Biochemist: The target is a DUF4237 domain-containing protein from Eubacteriales, possibly just one domain of it: MLGRLLSGKAIGTDELVVRDTKFLDADENIDWEKWAPNGGRVPGTIKENQTIPAGTIIDRYGSQWGKYTSPAGVPYEQRALPYIENPNAYHKYEVLKPIDNVTISEIAPAFEQVGAGIQYELPNNIKKLKELDYIKEIK

The starting design is a minibinder of 66 residues: MSIHERDILDESVERFKFVMEEGGLDGIEEAEKIAKKAMKNLSKEGKKIFLEKLMKFLKKLAKELQ

Here is the predicted structure of the unmutated complex.
């Protein structure tokens, strides 16, 4: 508890703070079904088995244990997340070798955010892809 | 399940598995923290799936230690 960050100079926390309590149900759980319909993807935009070429820059708000990324620089509101934007959770990566078996889709509007960003669902989490020299973290 | 909730669920499961397999005694404590955090961020249905995946993993791990 005391290790949680305070406003202002918060560092290193990956705390997920919901932007508005209206996104919560009566049990204080995020109401994903209500606020992120259609599984969070724009129907008809899902393309499987795509390849991301070497040199591509991708990013993510989240840890290396996830596999959902975007082309670098997609504005936060286009990611349609329910959370307050946390710069300490932001990570950027360079693709070193072509990554096959990627699912590319357009992010649906959700949580009162416009969506429309592009999402890359990678075939493995970031950590595994780093270990296999497919990507490296960059500043 | 939305891609956003699935991301949290999958991330939490993978991290839980890693610290349980690689972290020794400190890994067990970290795994507990991971599970508690995931439970705060998942829907009721997401929590159920998360716990089912953890239980399946723990049964597999227990078998390998026999």
């Amino acid at each position: 508890m005391l290790g949680r960050l305070l406003s202002g100079k918060a560092i290193g926390t990956d705390e997920l703070v919901v932007r508005d309590t209206k996104f919560l149900d009566a049990d204080e759980n995020i109401d994903w079904e209500k606020w992120a319909p259609n599984g969070g993807r724009v129907p008809g935009t899902i393309k499987e088995n795509q390849t991301i070429p070497a040199g591509t820059i991708i990013d993510r708000y989240g840890s290396q244990w996830g596999k959902y990324t975007s082309p670098a620089g997609v504005p936060y509101e286009q990611r349609a997340l329910p959370y307050i934007e946390n710069p300490n959770a932001y990570h950027k990566y360079e693709v070193l070798k072509p990554i096959d078996n990627v699912t590319i889709s357009e992010i649906a509007p959700a949580f009162e955010q416009v969506g429309a960003g592009i999402q890359y669902e990678l075939p493995n989490n970031i950590k595994k892809l780093k270990e296999l020299d497919y990507i490296k973290e960059i500043k | 399940m939305s891609i956003h909730e699935r991301d949290i669920l999958d991330e939490s499961v993978e991290r839980f598995k890693f610290v349980m397999e690689e972290g020794g005694l400190d890994g067990i404590e970290e795994a507990e923290k991971i599970a508690k955090k995931a439970m705060k961020n998942l829907s009721k249905e997401g929590k159920k799936i998360f716990l089912e995946k953890l239980m399946k993993f723990l049964k597999k791990l227990a078998k390998e230690l026999q």

Where do they meet?

Structural biologist: The binder's first helix lies across target Trp32, Tyr68 and Trp65, with binder Asp7 and Glu11 forming salt bridges to target Arg60. The second helix reaches target Asp14 and Leu16. All the structures and binding effects we discuss are computed predictions, not laboratory measurements.

Biochemist: Each round mutates the best binder so far, which we call the reference. What does Ile3Phe + Phe18His do?

Structural biologist: Binder Ile3 makes a backbone hydrogen bond with target Gly39 and rests against Gly40, Arg41 and Gln119, while binder Phe18 touches target Trp65 and Lys127. The modelled interaction gets stronger, and this becomes the reference. Phe3 keeps the bond and trades target Arg41 for Tyr68 and Ile107; His18 retains only Trp65. The ring at position 3 probably fills its site better, though this round cannot separate the two mutations.

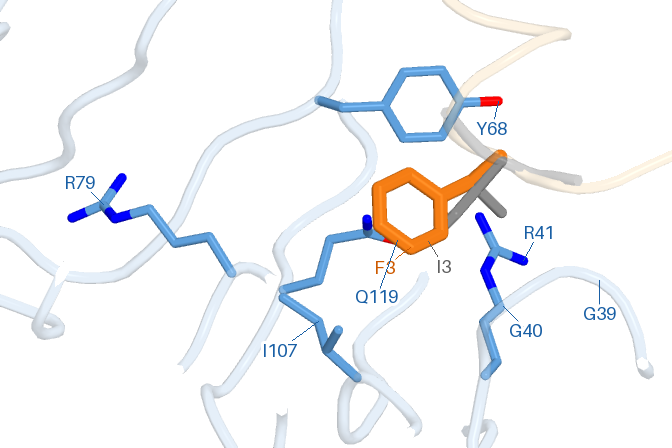
Ile3Phe near target Gly39, Tyr68, Ile107 and Gln119, with the old side chain gray, the new one orange and target residues blue. In every panel, a dashed line is a polar contact in that particular model; the text counts only contacts that most of the models share.

Biochemist: And Glu5Lys + Leu42Asp?

Structural biologist: Binder Glu5 lies against target Trp32, and Leu42, in a binder loop, grazes target Asn29 and Trp32. The modelled interaction gets much weaker, with no reliable binding pose. Either the charge reversal or the new loop charge could be responsible.

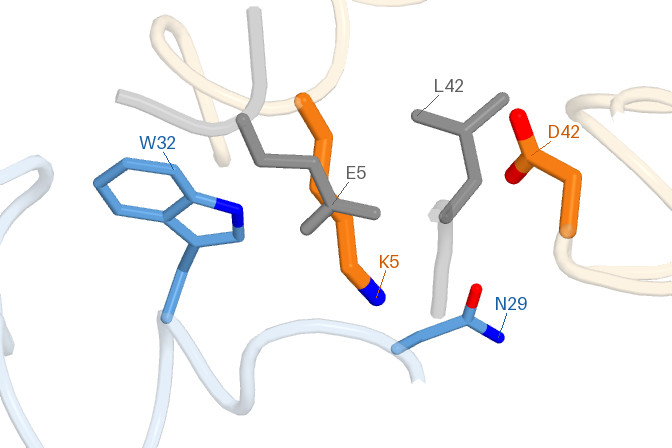
Glu5Lys + Leu42Asp beside target Asn29 and Trp32.

Biochemist: What about Glu5Leu + Lys47Met?

Structural biologist: Glu5 has that contact with target Trp32, and Lys47, in the binder's third helix, brushes target Asn29. The pair weakens the modelled interaction. Leu5 still meets the tryptophan, while Met47 has no lasting partner. Exposed positions may prefer polar side chains, but the contacts give no clear cause.

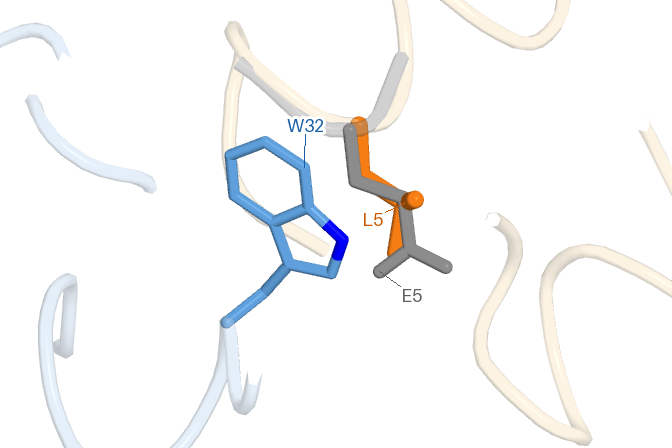
Glu5Leu beside target Trp32.

Biochemist: How does Ser2Ile + Phe3Ile fare?

Structural biologist: Binder Ser2 touches target Gly39, and Phe3 sits among target Gly40, Tyr68, Ile107 and Gln119. Here the modelled interaction is far weaker. Ile2 adds target Trp32 and Ala36, but Ile3 loses Gly40, Ile107 and Gln119, and binder His4 loses its hydrogen bond to the backbone of target Ala80. Removing the ring plausibly hurts, though Ile2 may also shift the helix.

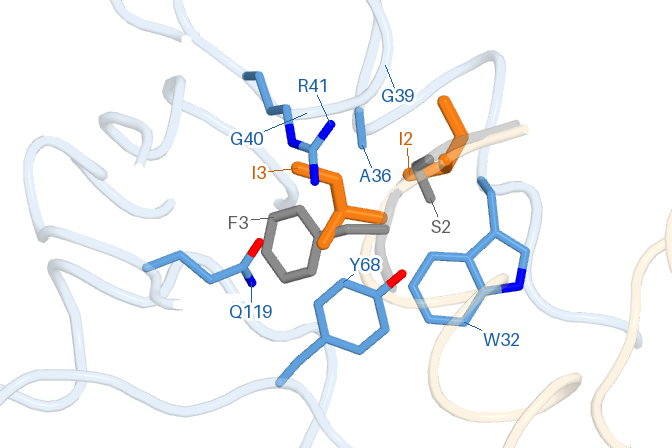
Ser2Ile + Phe3Ile with target Trp32, Ala36, Gly39 and Tyr68.

Biochemist: What happens with Glu5Pro?

Structural biologist: This again replaces the glutamate against target Trp32. The modelled interaction weakens sharply, and the binder cannot be placed with confidence. Proline lacks an amide hydrogen and restricts the backbone, so it may distort the start of the first helix.

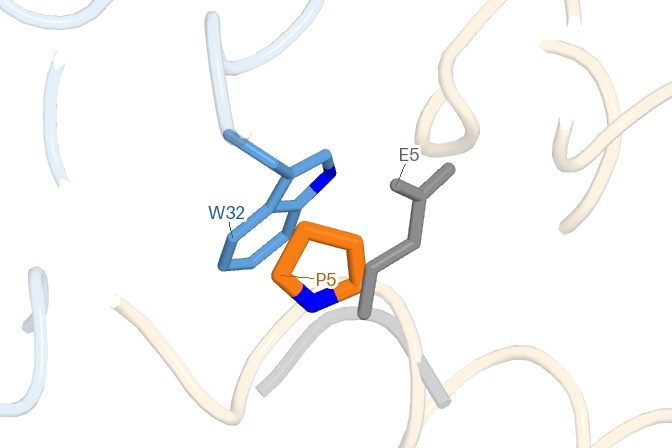
Glu5Pro laid onto the reference pose, beside target Trp32.

Biochemist: And Phe3Tyr?

Structural biologist: That adds a hydroxyl to the ring lying against target Tyr68, Ile107 and Gln119. The modelled interaction gets weaker. Tyr3 keeps the old contacts, touches target Arg41 and hydrogen-bonds to the backbone of target Arg79, while binder His4 leaves target Phe111. Perhaps the new bond does not repay the cost of stripping water from the hydroxyl.

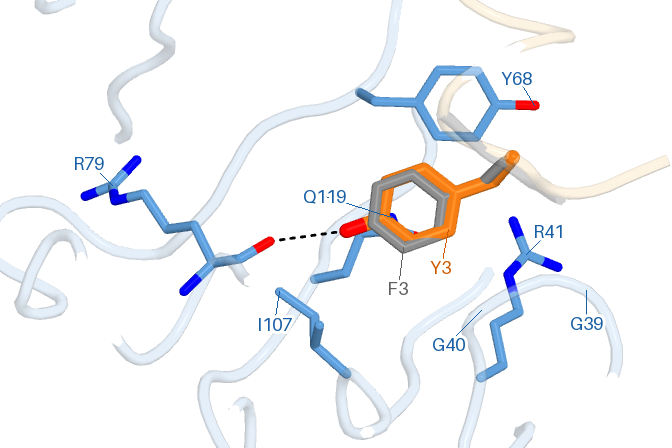
Phe3Tyr among target Arg41, Tyr68, Arg79 and Ile107.

Biochemist: What does Lys37Arg do?

Structural biologist: Lys37, in the binder's second helix, has no persistent target contact in the reference. Arginine strengthens the modelled interaction and is carried forward. It hydrogen-bonds to the backbone of target Asp14 and leans on Leu16. Elsewhere, binder Ile8 gains target Tyr83, and binder Asn41 gains Leu16. The broad guanidinium group likely secures this target loop better than lysine's amine.

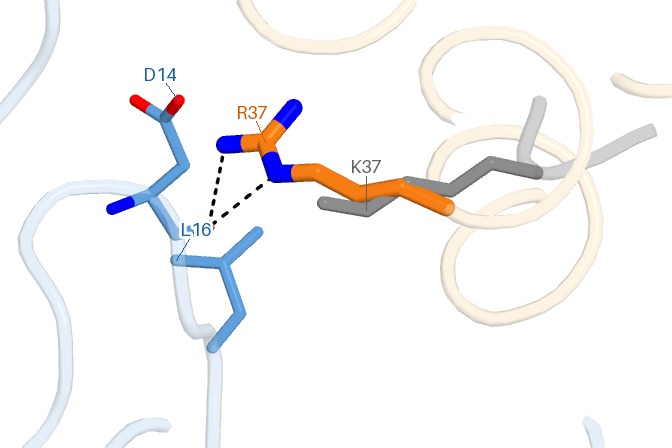
Lys37Arg with target Asp14 and Leu16.

Biochemist: How about Asn41Met + Leu42Ser?

Structural biologist: Binder Asn41 touches target Leu16 and Tyr83, hydrogen-bonds to that tyrosine, and bonds through its backbone to target Trp32. Leu42 only skims the target. The result is a weaker modelled interaction. Met41 preserves the packing and backbone bond but loses the Tyr83 bond, Ser42 stays marginal, and binder Arg15 and Arg37 lose their bonds to target Asp14. The amide may help align this region, although Ser42 could share the blame.

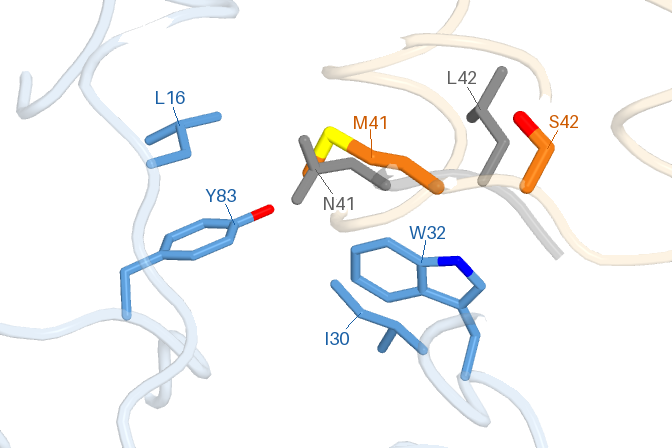
Asn41Met + Leu42Ser near target Leu16, Trp32 and Tyr83.

Biochemist: And Lys44Leu?

Structural biologist: Lys44, in the binder's third helix, has no regular partner on the target. The modelled interaction is essentially unchanged, so the reference stays. Leucine finds no partner either, which probably explains the indifference.

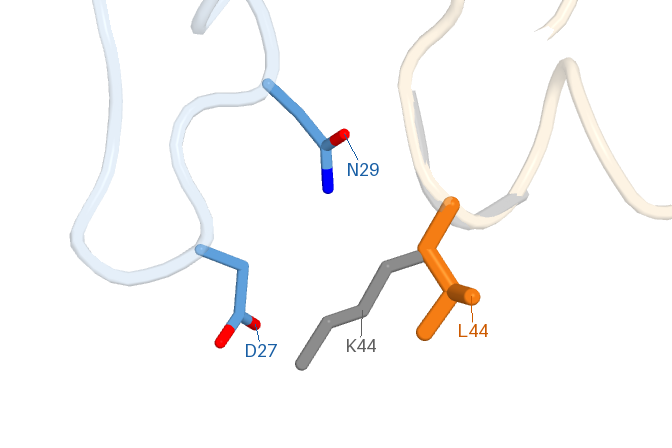
Lys44Leu with target Asp27 and Asn29.

Biochemist: What comes of Glu5Met + Arg6Leu?

Structural biologist: Binder Glu5 and Arg6 rest on target Trp32 and Tyr68, respectively. The modelled interaction holds about level, and neither mutation is kept. Met5 maintains its contact, while Leu6 hardly reaches Tyr68. Neither original charge appears essential, at least when both go together.

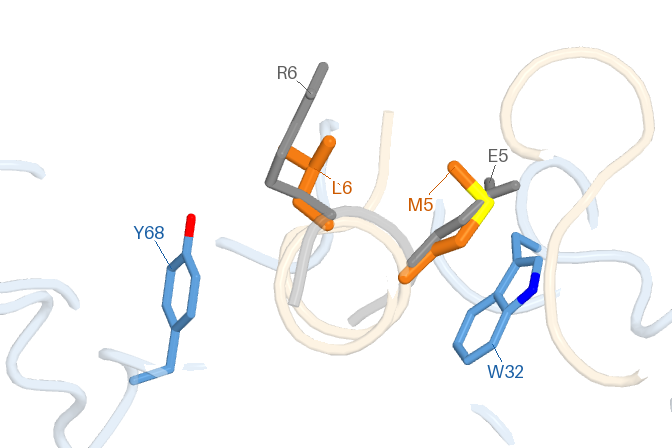
Glu5Met + Arg6Leu beside target Trp32 and Tyr68.

Biochemist: What about Ser2Asn + Arg37Lys?

Structural biologist: Ser2 touches target Gly39, and Arg37 holds target Asp14 and Leu16. Together the mutations make the modelled interaction weaker. Asn2 gains a hydrogen bond to the backbone of target Ala36, but Lys37 merely grazes target Glu15. Given the earlier result for Lys37Arg alone, losing arginine is the likelier cause.

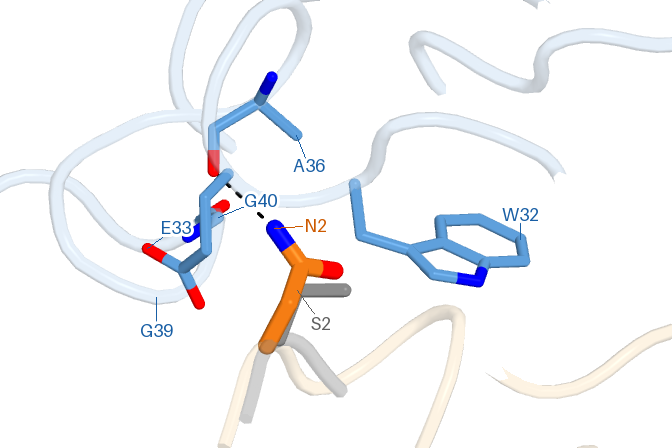
Ser2Asn near target Trp32, Ala36 and Gly39.

Biochemist: And Ser2Trp + Asp7Trp?

Structural biologist: Ser2 sits by target Gly39, while Asp7 pairs with target Arg60 and touches Tyr68. The modelled interaction becomes much weaker, and no trustworthy pose emerges. Tryptophan cannot replace the salt bridge, and either bulky ring might crowd the interface.

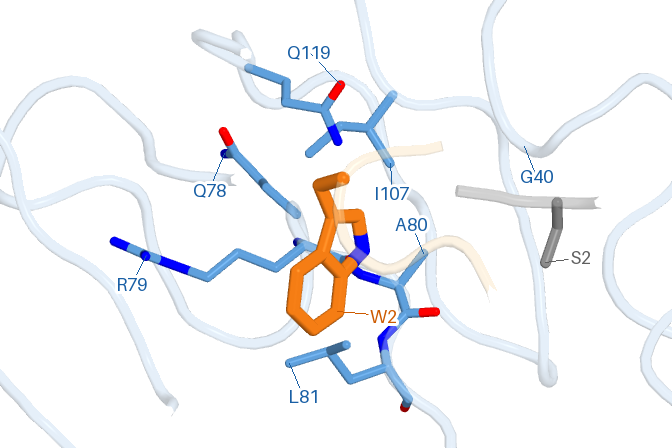
Ser2Trp laid onto the reference pose, near target Gly40, Arg79, Ala80 and Leu81.

Biochemist: How does His4Gln + Arg15Tyr turn out?

Structural biologist: Binder His4 contacts target Trp32 and Leu81 and bonds to the Ala80 backbone. Binder Arg15 forms a salt bridge with target Asp14 and lies on Trp65. The modelled interaction gets stronger, making this the reference. Gln4 keeps histidine's contacts, and Tyr15 gives up the salt bridge to lie against target Ile11 as well as Trp65. Binder Arg37 also reaches Ile11. Better nonpolar packing is a plausible reason, but neither mutation is tested alone.

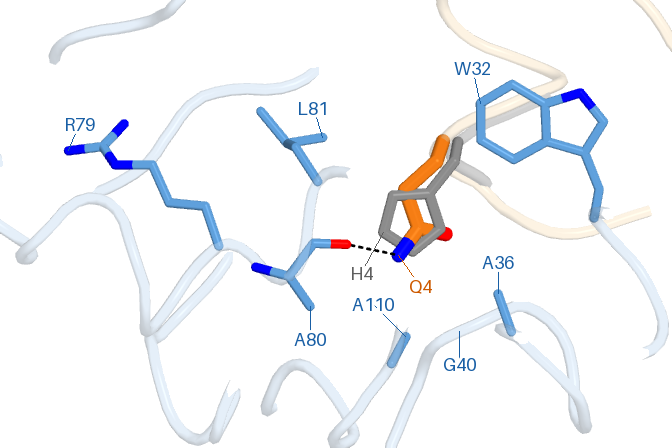
His4Gln among target Trp32, Ala80 and Leu81.

Biochemist: What does Phe3Asn + Asp7Gly do?

Structural biologist: Phe3 occupies the site by target Tyr68 and Ile107, and Asp7 pairs with target Arg60. A far weaker modelled interaction follows, without a dependable pose. The ring and the salt bridge both go, and glycine tends to loosen helices, so several causes are possible.

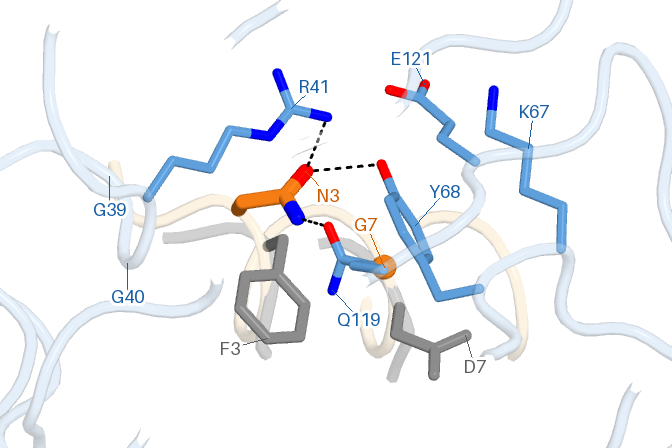
Phe3Asn + Asp7Gly near target Gly39, Tyr68 and Gln119.

Biochemist: And Glu22Val?

Structural biologist: Glu22 lies toward the far end of the binder's first helix, without sustained target contact. The modelled interaction stays about the same, and the reference stands. Valine also remains clear of the target, probably too distant to matter.

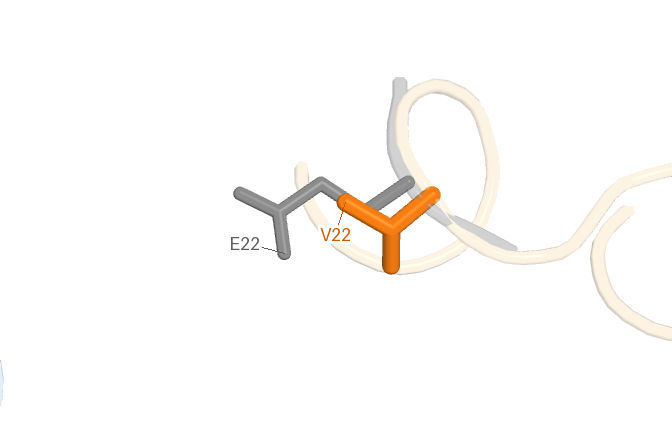
Glu22Val, with no target residue close enough to draw.

Biochemist: What about Ser43His?

Structural biologist: Ser43, in a binder loop, lightly brushes target Ile30 and Trp32. There is no appreciable change in the modelled interaction, so serine stays. His43 hydrogen-bonds to target Asp25 and Glu33 and touches Ile30 and Asp31, but binder Tyr15 and Arg37 both lose target Ile11. The gains and losses may cancel.

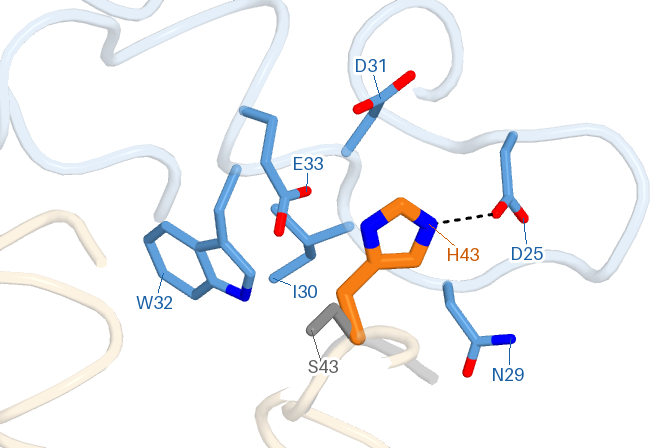
Ser43His with target Asp25, Ile30, Asp31 and Glu33.

Biochemist: How does Met1Val + Tyr15Phe fare?

Structural biologist: Met1 scarcely meets target Gly39, while Tyr15 lies against target Ile11 and Trp65. The modelled interaction weakens. Val1 is just as peripheral, Phe15 keeps only Trp65, and binder Arg37 also loses Ile11. That suggests a role for the tyrosine hydroxyl, though Val1 cannot be excluded.

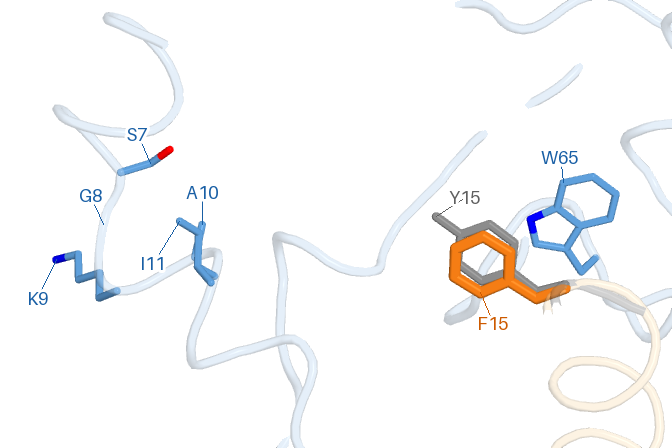
Tyr15Phe near target Ala10, Ile11 and Trp65.

Biochemist: And Glu14Phe + Asn41Ser?

Structural biologist: Binder Glu14 rests on target Trp65, and binder Asn41 engages target Leu16, Tyr83 and Trp32. The modelled interaction comes out weaker. Phe14 adds target Asn125, but Ser41 retains only the backbone bond to Trp32. Serine is probably too short to replace asparagine, although the phenylalanine may contribute to the loss.

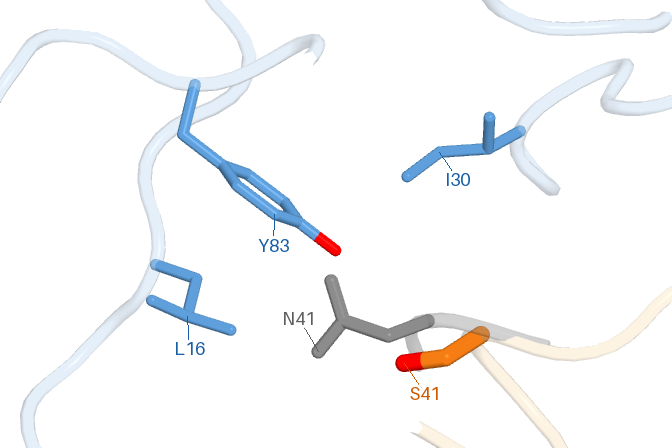
Asn41Ser with target Leu16, Ile30 and Tyr83.

Biochemist: What happens with Glu14Asn?

Structural biologist: This replaces the same glutamate against target Trp65. The modelled interaction is much as before, and the mutation is not kept. Asn14 stays on Trp65 and bonds to its backbone, while binder Ile8 loses target Trp32 and Tyr83, perhaps offsetting the gain.

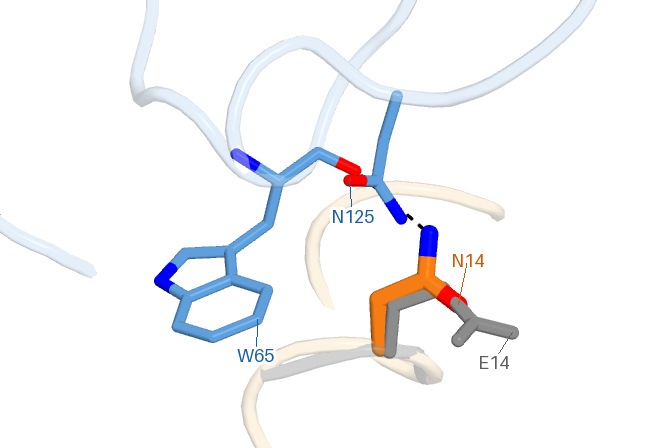
Glu14Asn beside target Trp65 and Asn125.

Biochemist: Which design is best overall?

Structural biologist: The one carrying Ile3Phe + His4Gln + Arg15Tyr + Phe18His + Lys37Arg. Its modelled interaction is far stronger than that of the starting design, and its interface is predicted with confidence. Its sequence is: MSFQERDILDESVEYFKHVMEEGGLDGIEEAEKIAKRAMKNLSKEGKKIFLEKLMKFLKKLAKELQ

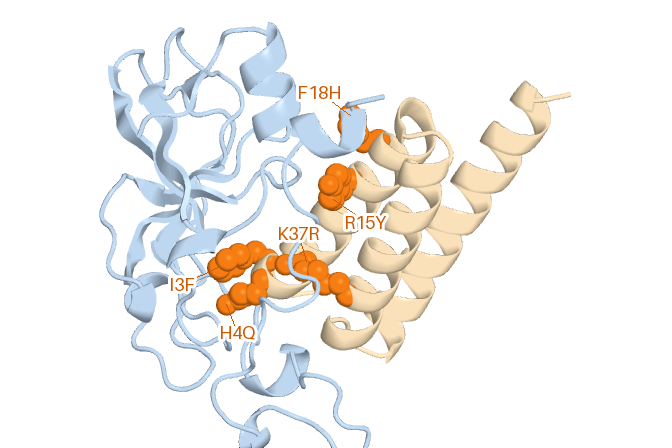
The whole final complex, with the target pale blue, the binder pale orange and side chains that differ from the start as orange spheres.

Biochemist: So what does this target want from a binder?

Structural biologist: The predictions favor a first helix with phenylalanine at position 3, against target Tyr68 and Ile107 and backbone-bonded to Gly39. Binder Asp7 and Glu11 supply acids for target Arg60, though neither is tested alone, and Ile8 offers a nonpolar surface to target Trp32 and Tyr83. Gln4 and Tyr15 are favored as a pair, one bonding to the backbone of target Ala80 and the other covering target Ile11 and Trp65. On the second helix, the preference is for arginine at 37, by target Ile11 and Leu16, and apparently for asparagine at 41, bonded to target Tyr83.

The predictions argue against proline at binder position 5 and tyrosine at 3. With less certainty, since the mutations come in pairs, they also disfavor shrinking Phe3, replacing Asp7 or Asn41, removing the Tyr15 hydroxyl and enlarging Ser2. Binder positions 14, 22, 43 and 44 each tolerate a substitution without benefit. An extra hydrogen bond is no guarantee of a stronger modelled interaction, so judge it alongside whatever packing is lost elsewhere.